# Recognition of a bacterial ChrR cupin-like protein by an antibody Fv

The target was a bacterial ChrR cupin-like domain-containing protein: MNKVNCMYPESLDWKAVDEGVEMAILRFEPGEVRALLRFAQGKGYPRHRHPEGEEVFVIDGIYEDMGVSYGPGSYLYYPPNSDHAPTSPTGCTILVISPVSPIKI

The starting Fv, heavy and light: VH: QVQLVQSGGGLVQPGGSLRVSCAASGFTEPAPFSDWVRQAPGKGFEWVGRSMRFEKVDTTEYAASVRGRFTISRHTSEDLLYLELNTVKTEDTAVYFCARWAYVEDSSGRRSYFLGIWGQGTMVTVSS VL: DIQMTQSPSSVSASVGDRVIITCRASQGISNKLAWYQQKPGRAPRLLIYDASKLLSGVPSRFSGRGSGTEFTLTINSLQPEDFATYYCQQYYEAPLTFGGGTKVEIK

Folding the sequences together gives this model.
């Protein structure tokens, strides 16, 4: 059985990636990206494209995208080449899973 | 035609510092992952570290053997990577390679990633 | 760290021989294994990725097998240009780790 790799909450390295948006990398390998993102209240991530798609799981707060609001426990799948500019009216924390980093547009 | 061309290196005394450079050309997109690997004379390979770019933020990861002593950085042009070796030891004597990830896409659109593009190597010799 | 154990460390062979090189990972790495060829003074050349997939331009006499912890590289009908040192390398997780190498020498 392979070893379990663990990231403890106190060891997360939060870095600013845009105004009011921070990221903590959970796993970042070629072909495999897992990260937490947290948005400050009223902030959003600039428009970007996911060449190989993206999965989002809402951990806390309200995640808003394309006019739809998603609360904690929501799971979203974005197909390859989706583009969007999500925001958070309340502030939120989401888990992001993608094969590659997004591309700003 | 994609290629990585290295420069720098040479002779350095223990405790000293030097820089190795890696220039990329022919790439159509920025590479989010760039690795450094070394090979001591007559020995196998040891991974040194990795530069990762997410948005405007560069993140680095280092092998335990070099953490705290080596620094990987990118020039503002993004086509030029540096490996700065500080507080060097005789066991740091090696040929240093920069390398980048590539992929192939199958008929279903799935991608396989591998460390397939290597620079020519730069010799660093740490000697009194 | 994932240790890669490669055997044999060297082999003496003649042109036309079949050469088999093995690599064992200290834990499962799925199919995330590459095989490289290196000639003296040169950068390594990738031959096989994902354990068994032949990179475009690599001769079909090279083949790879395995998954999990056990992997093999086979050179069918060794050619003069195949005398080199061969390395396996896992890329399941950092730090990337390499086998100790197998030097294939002319008999």
């Amino acid at each position: 059985m392979n070893k379990v790799n663990c990231m403890y909450p106190e060891s997360l390295d939060w870095k600013a990636v845009d105004e009011g948006v921070e990221m903590a990398i959970l796993r970042f390998e070629p072909g495999e990206v897992r990260a937490l993102l947290r948005f400050a209240q009223g902030k959003g991530y600039p428009r970007h494209r996911h060449p190989e798609g993206e999965e989002v799981f809402v951990i806390d707060g309200i995640y808003e995208d394309m006019g739809v609001s998603y609360g904690p426990g929501s799971y979203l799948y974005y197909p390859p080449n989706s583009d969007h500019a999500p925001t958070s009216p309340t502030g939120c924390t989401i888990l992001v899973i993608s094969p590659v980093s997004p591309i700003k547009i | 035609q994609v290629q990585l061309v290295q420069s720098g290196g040479g002779l350095v005394q223990p405790g000293g510092s030097l820089r190795v450079s890696c220039a990329a050309s022919g790439f159509t997109e920025p590479a989010p992952f760039s690795d450094w690997v070394r090979q001591a004379p007559g020995k196998g390979f040891e991974w040194v570290g990795r530069s990762m770019r997410f948005e405007k933020v560069d993140t680095t990861e280092y092998a335990a053997s070099v953490r705290g002593r080596f620094t990987i950085s990118r020039h503002t042009s993004e086509d030029l990577l540096y490996l700065e070796l500080n507080t060097v030891k005789t066991e740091d004597t090696a040929v240093y390679f920069c390398a980048r990830w590539a992929y192939v896409e199958d008929s279903s659109g799935r991608r396989s990633y591998f460390l397939g593009i290597w620079g020519q190597g730069t010799m660093v010799t740490v000697s009194s | 760290d994932i240790q890669m154990t490669q055997s044999p460390s060297s082999v003496s062979a003649s042109v036309g021989d079949r050469v088999i090189i093995t690599c064992r990972a200290s834990q499962g790495i799925s199919n995330k294994l590459a095989w490289y060829q290196q000639k003296p003074g040169r950068a390594p050349r990738l031959l096989i990725y994902d354990a068994s997939k032949l990179l475009s331009g690599v001769p079909s006499r090279f083949s790879g097998r395995g998954s999990g912890t056990e992997f093999t590289l086979t050179i069918n009908s060794l050619q003069p240009e195949d005398f080199a040192t061969y390395y396996c390398q896992q890329y399941y997780e950092a730090p990337l780790t390499f086998g100790g190498g197998t030097k294939v020498e002319i008999k």

The site combined strand residues, including Met23, Phe28 and Glu29, with loops around Pro30, Glu52 and Val100. Heavy residues made nearly all the starting contacts. Numbering is sequential along each chain, not by antibody convention.

All structures and binding changes described here were computed, not measured. Each candidate was built from and compared with the reference, the best design up to that point.

## Heavy R50K/Y113I

Heavy Arg50 formed a salt bridge with target Glu29, while heavy Tyr113 touched target Pro30, Gly31 and Val100 and hydrogen-bonded to Glu52. The candidate underperformed in silico and was dropped. Its pose was too uncertain to reveal contacts or implicate either mutation.

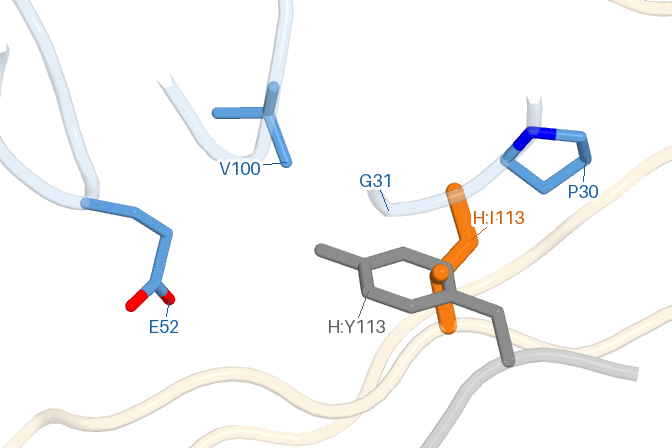
Heavy Y113I near target Pro30, Gly31, Glu52 and Val100, with the old side chain gray, the new one orange and the target blue. Throughout, dashed lines are the polar contacts of just the one model drawn; the discussion ignores those that don't recur across predictions.

## Heavy F33Y

Heavy Phe33 lay against target Phe28, Glu29 and Pro30. Predicted affinity was essentially unchanged, and phenylalanine stayed. Tyrosine still met Phe28 and Pro30, its hydroxyl apparently adding nothing useful.

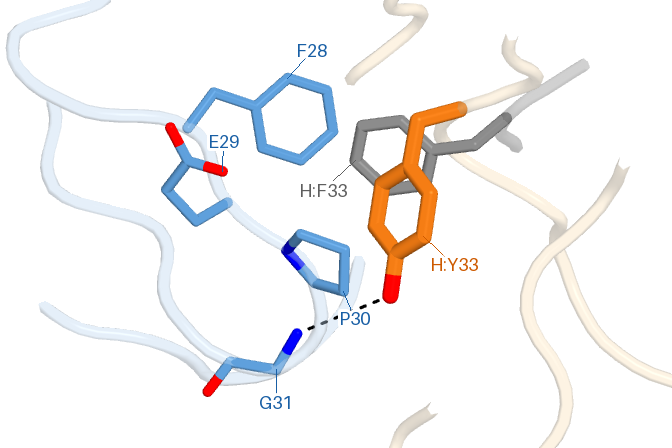
Heavy F33Y beside target Phe28, Glu29, Pro30 and Gly31.

## Heavy E29Y

Heavy Glu29, in CDR-H1, had no persistent target contact. Predicted affinity rose sharply, and this became the reference. Tyrosine nestled against target Pro51, Glu52, Val100 and Ile103 and hydrogen-bonded to Glu52. The pose shifted, bringing heavy Pro32 to target Val100 and breaking a light-chain hydrogen bond. A ring with a hydrogen-bond donor probably suited this nonpolar but acid-edged patch much better than a carboxylate.

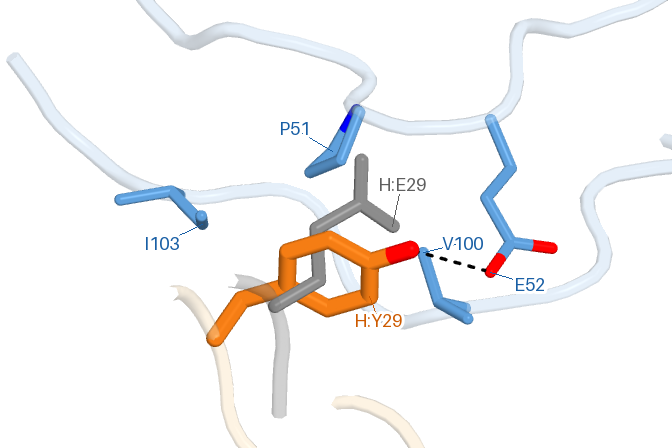
Heavy E29Y with target Pro51, Glu52, Val100 and Ile103, the old binder overlaid on the new pose.

## Heavy M52R/R53L/E55Y

In CDR-H2, heavy Met52 rested on target Phe28, and heavy Arg53 only grazed Phe28 and Ser101. Heavy Glu55 touched target Val17, Met23 and Pro102, hydrogen-bonding to Tyr45 and, through backbone, to Ser101. The trio was predicted to boost binding and was carried forward.

Heavy Arg52 added a hydrogen bond to the target Phe28 backbone, while heavy Leu53 remained peripheral. Heavy Tyr55 traded the bond to target Tyr45 for packing against it and Leu37. Fuller nonpolar contact and the new backbone bond may both have helped, but were not tested separately.

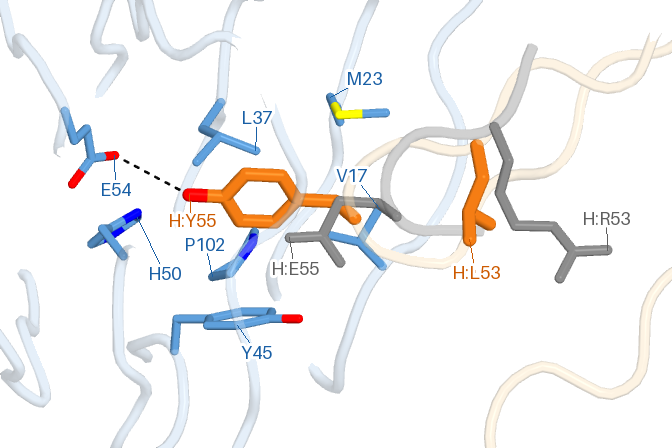
Heavy E55Y and R53L with target Val17, Met23, Leu37, Tyr45 and Pro102.

## Heavy Y103F/E105Y

In CDR-H3, heavy Tyr103 brushed target Glu52, and heavy Glu105 made no lasting contact. The candidate outperformed the reference in silico and replaced it. Heavy Phe103 settled against target Glu52, Pro99 and Val100, and heavy Tyr105 hydrogen-bonded to Glu52, although heavy Arg111 lost its salt bridge there. Together, the better-seated ring and the exchange of an acid for a donor presumably outweighed that loss.

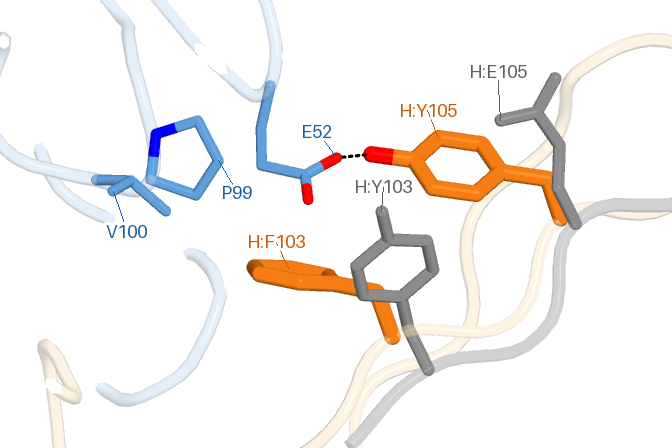
Heavy Y103F and E105Y with target Glu52, Pro99 and Val100, the old binder overlaid on the new pose.

## Heavy F54L

Heavy Phe54 sat among target Met23, Ile25, Phe28, Val33, Ala35, Ser98, Val100 and Ser101. Predicted affinity fell steeply, so it was retained. Leucine lost contact with Ala35, Ser98, Val100 and Ser101. Hydrophobicity alone seemed insufficient in a pocket that needed the reach of a ring.

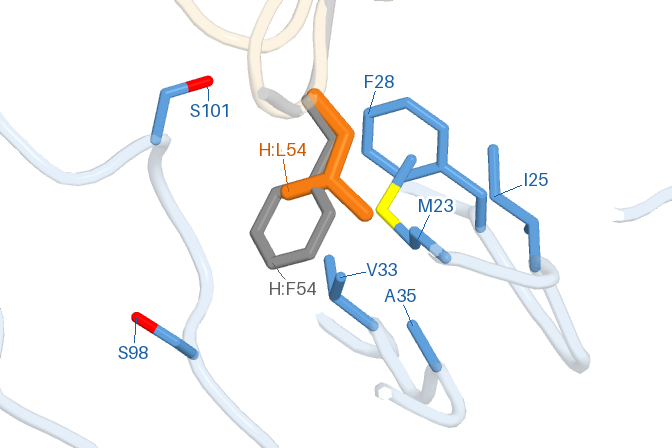
Heavy F54L among target Met23, Ile25, Phe28, Val33, Ala35, Ser98 and Ser101.

## Heavy Y29V

Heavy Tyr29 spanned target Pro51, Glu52, Val100 and Ile103. The mutation was predicted to diminish binding and was discarded. Valine kept only Pro51 and Ile103, being probably too short to cover the patch and unable to donate a side-chain hydrogen bond.

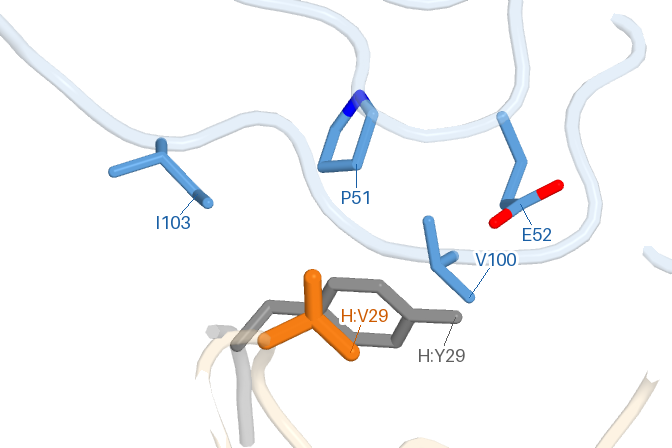
Heavy Y29V facing target Pro51, Glu52, Val100 and Ile103.

## Heavy F54I/V57F

Heavy Phe54 occupied its pocket, and heavy Val57 touched target Met23 and Ile25. The pair was predicted to destabilize the complex severely and was rejected. Heavy Phe57 additionally reached target Lys15, but heavy Ile54 met only target Phe28, Val33 and Val100. Given the leucine result, an underfilled pocket was the likelier cause.

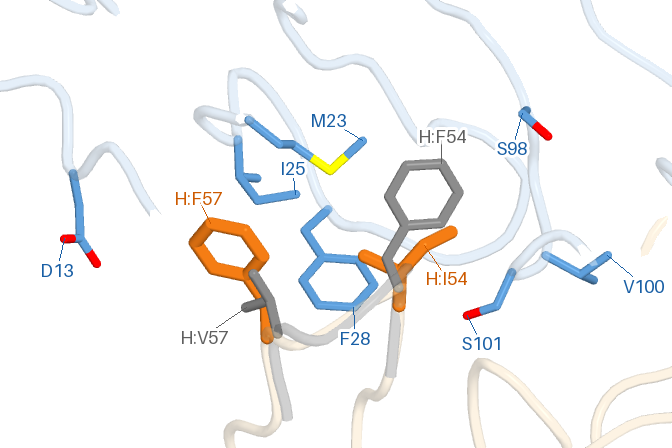
Heavy F54I and V57F with target Met23, Ile25, Phe28, Ser98, Val100 and Ser101.

## Heavy P32G/Y105K/R111W

Heavy Pro32 touched target Val100, and heavy Tyr105 bonded to target Glu52. Heavy Arg111 hydrogen-bonded to the Glu52 backbone and leaned on target Pro99. Predicted affinity fell, and the reference stood. Glycine and lysine held no stable contacts, and tryptophan merely skimmed Glu52. Any of these losses could have contributed; a positive charge near the acid did not guarantee a salt bridge.

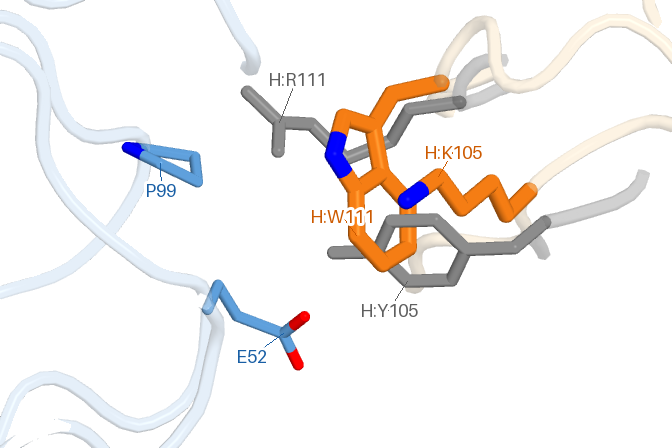
Heavy R111W and Y105K near target Glu52 and Pro99.

## Heavy Y55W/W101L/Y113M

Heavy Tyr55 lay in the patch around target Leu37 and Tyr45. Heavy Trp101 and Tyr113 both covered target Pro30, the tyrosine also touching Gly31. This candidate underperformed badly in silico and was set aside. Heavy Trp55 and Met113 preserved their predecessors' contacts, but heavy Leu101 lost target Pro30, as did heavy Arg50. Uncovering that proline may have mattered, though the contacts did not clearly explain so large a drop.

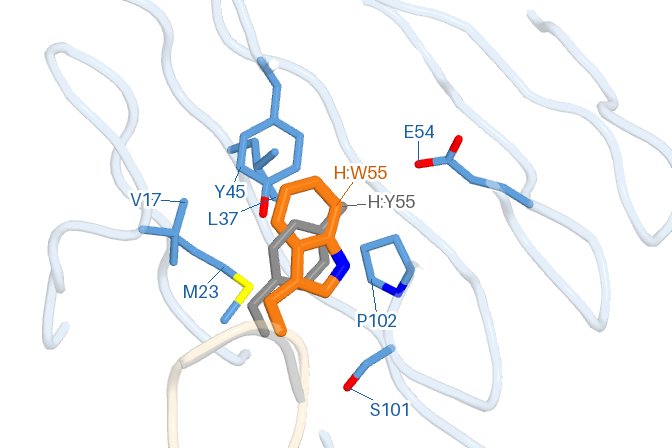
Heavy Y55W with target Val17, Met23, Leu37, Tyr45, Ser101 and Pro102.

## Heavy Y29D/P30A/Y113R

Heavy Tyr29 bonded to target Glu52, heavy Pro30 had no regular partner, and heavy Tyr113 lay on target Pro30 and Gly31. A large loss of binding was predicted, and none of the mutations was kept. Heavy Ala30 reached target Ser101 and Ile103, and heavy Arg113 formed a salt bridge with target Glu32. Heavy Asp29, however, packed only against target Pro51 and put negative charge near Glu52. Repulsion and lost packing plausibly overwhelmed the gains.

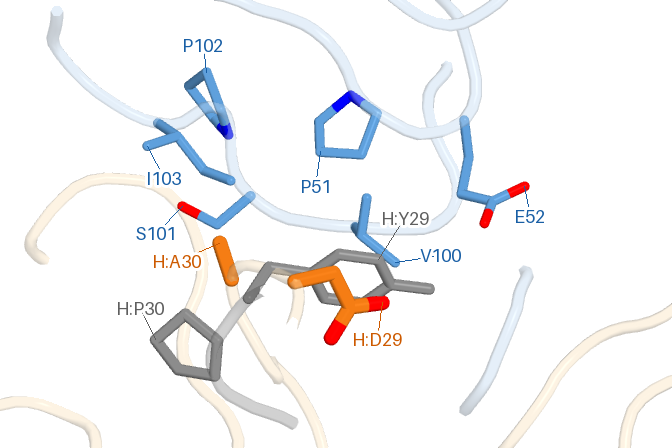
Heavy Y29D and P30A with target Pro51, Glu52, Val100, Ser101 and Ile103.

## Heavy Y29V/F33Y/R52V

Heavy Tyr29 covered the target Pro51 patch, heavy Phe33 touched target Phe28, Glu29, Pro30 and Val33, and heavy Arg52 bonded to the Phe28 backbone. Predicted affinity dropped markedly, leaving the reference in place. Heavy Val29 retained only target Pro51, and heavy Val52 lost the backbone bond. Heavy Tyr33 bonded to the backbone of target Glu32 and Val33 but left Phe28 and Glu29. Since Y29V alone had cost less, the other mutations probably added to the penalty.

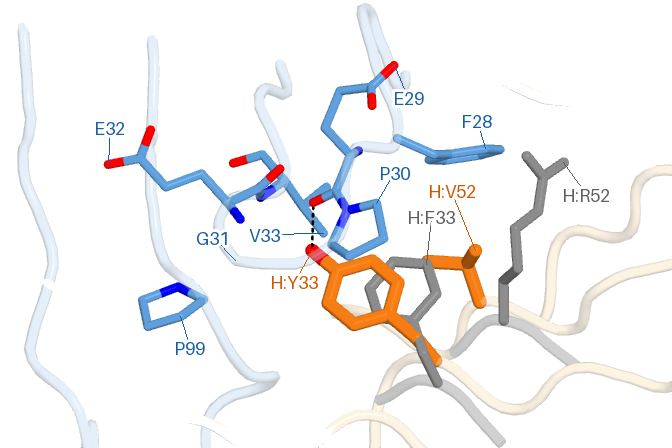
Heavy F33Y and R52V with target Phe28, Glu29, Pro30, Glu32 and Val33.

## Heavy L53M/R111V

Heavy Leu53 made glancing contact with target Phe28 and Ser101, while heavy Arg111 engaged target Pro99 and the Glu52 backbone. The pair was predicted to destabilize the complex and was not adopted. Methionine stayed just as marginal, whereas valine lost the arginine's contacts, making heavy position 111 the more probable source.

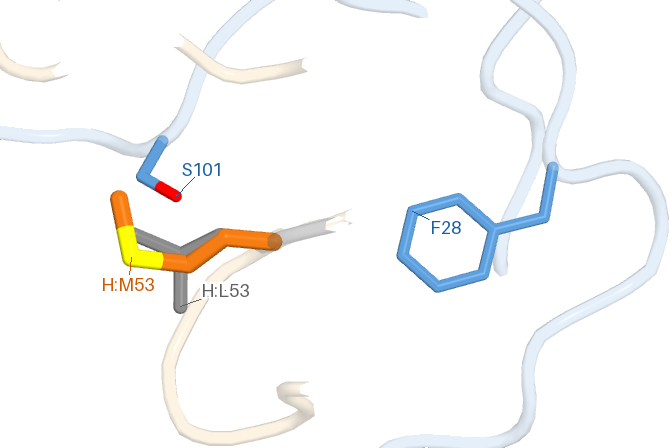
Heavy L53M beside target Phe28 and Ser101.

## Heavy Y29H/L53A/R111G

Heavy Tyr29 and Arg111 both hydrogen-bonded to target Glu52, and heavy Leu53 lay at the margin. The mutations were predicted to diminish binding greatly and were abandoned. Histidine touched only target Pro51 and Val100, alanine remained peripheral, and glycine held no contact. Both hydrogen bonds vanished, and heavy Phe103 left target Glu52 and Val100, suggesting that these contacts supported one another.

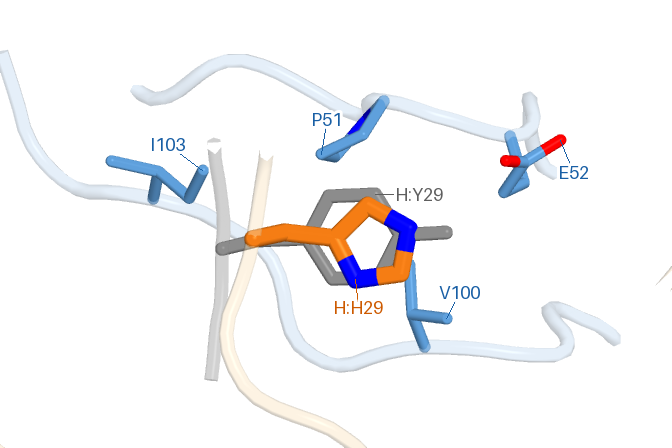
Heavy Y29H facing target Pro51, Glu52, Val100 and Ile103.

## Heavy F103R

Heavy Phe103 rested on target Glu52, Pro99 and Val100. The candidate heavily underperformed in silico, so phenylalanine remained. Arginine formed a salt bridge with Glu52 but gave up Pro99 and Val100. An ion pair, which must pay to shed water, was apparently a poor substitute for that nonpolar packing.

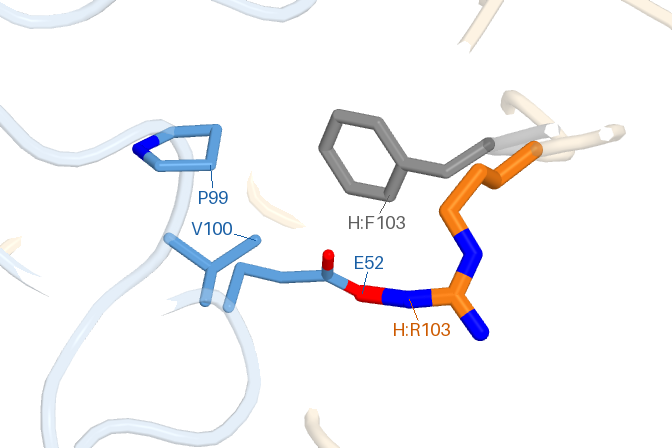
Heavy F103R with target Glu52, Pro99 and Val100.

## What the target favored

The best design carried heavy E29Y/M52R/R53L/E55Y/Y103F/E105Y and far outperformed the start in silico, with a confidently modelled interface.

Its sequence was: VH: QVQLVQSGGGLVQPGGSLRVSCAASGFTYPAPFSDWVRQAPGKGFEWVGRSRLFYKVDTTEYAASVRGRFTISRHTSEDLLYLELNTVKTEDTAVYFCARWAFVYDSSGRRSYFLGIWGQGTMVTVSS VL: DIQMTQSPSSVSASVGDRVIITCRASQGISNKLAWYQQKPGRAPRLLIYDASKLLSGVPSRFSGRGSGTEFTLTINSLQPEDFATYYCQQYYEAPLTFGGGTKVEIK

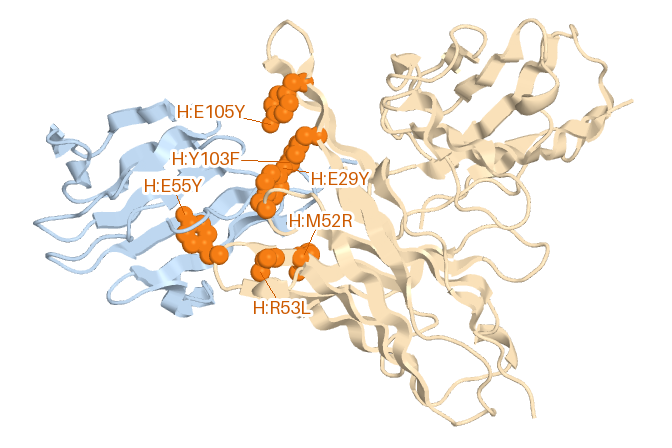
The final complex, with the target pale blue, the binder pale orange and the mutated side chains as orange spheres.

The predictions favored aromatic side chains at three heavy positions, each tested by single mutation: Phe54 in the pocket lined by target Met23, Phe28 and Val100; Tyr29 across target Pro51, Val100 and Ile103, donating a hydrogen bond to Glu52; and Phe103 against target Pro99 and Val100.

Combined mutations gave weaker support to heavy Tyr55 by target Leu37, heavy Tyr105 at target Glu52, heavy Arg52 and Arg111 as donors to the target backbone, and aromatic cover over target Pro30.

The predictions argued against smaller aliphatic residues at heavy 29 or 54, acids near target Glu52, and giving up ring packing for a salt bridge.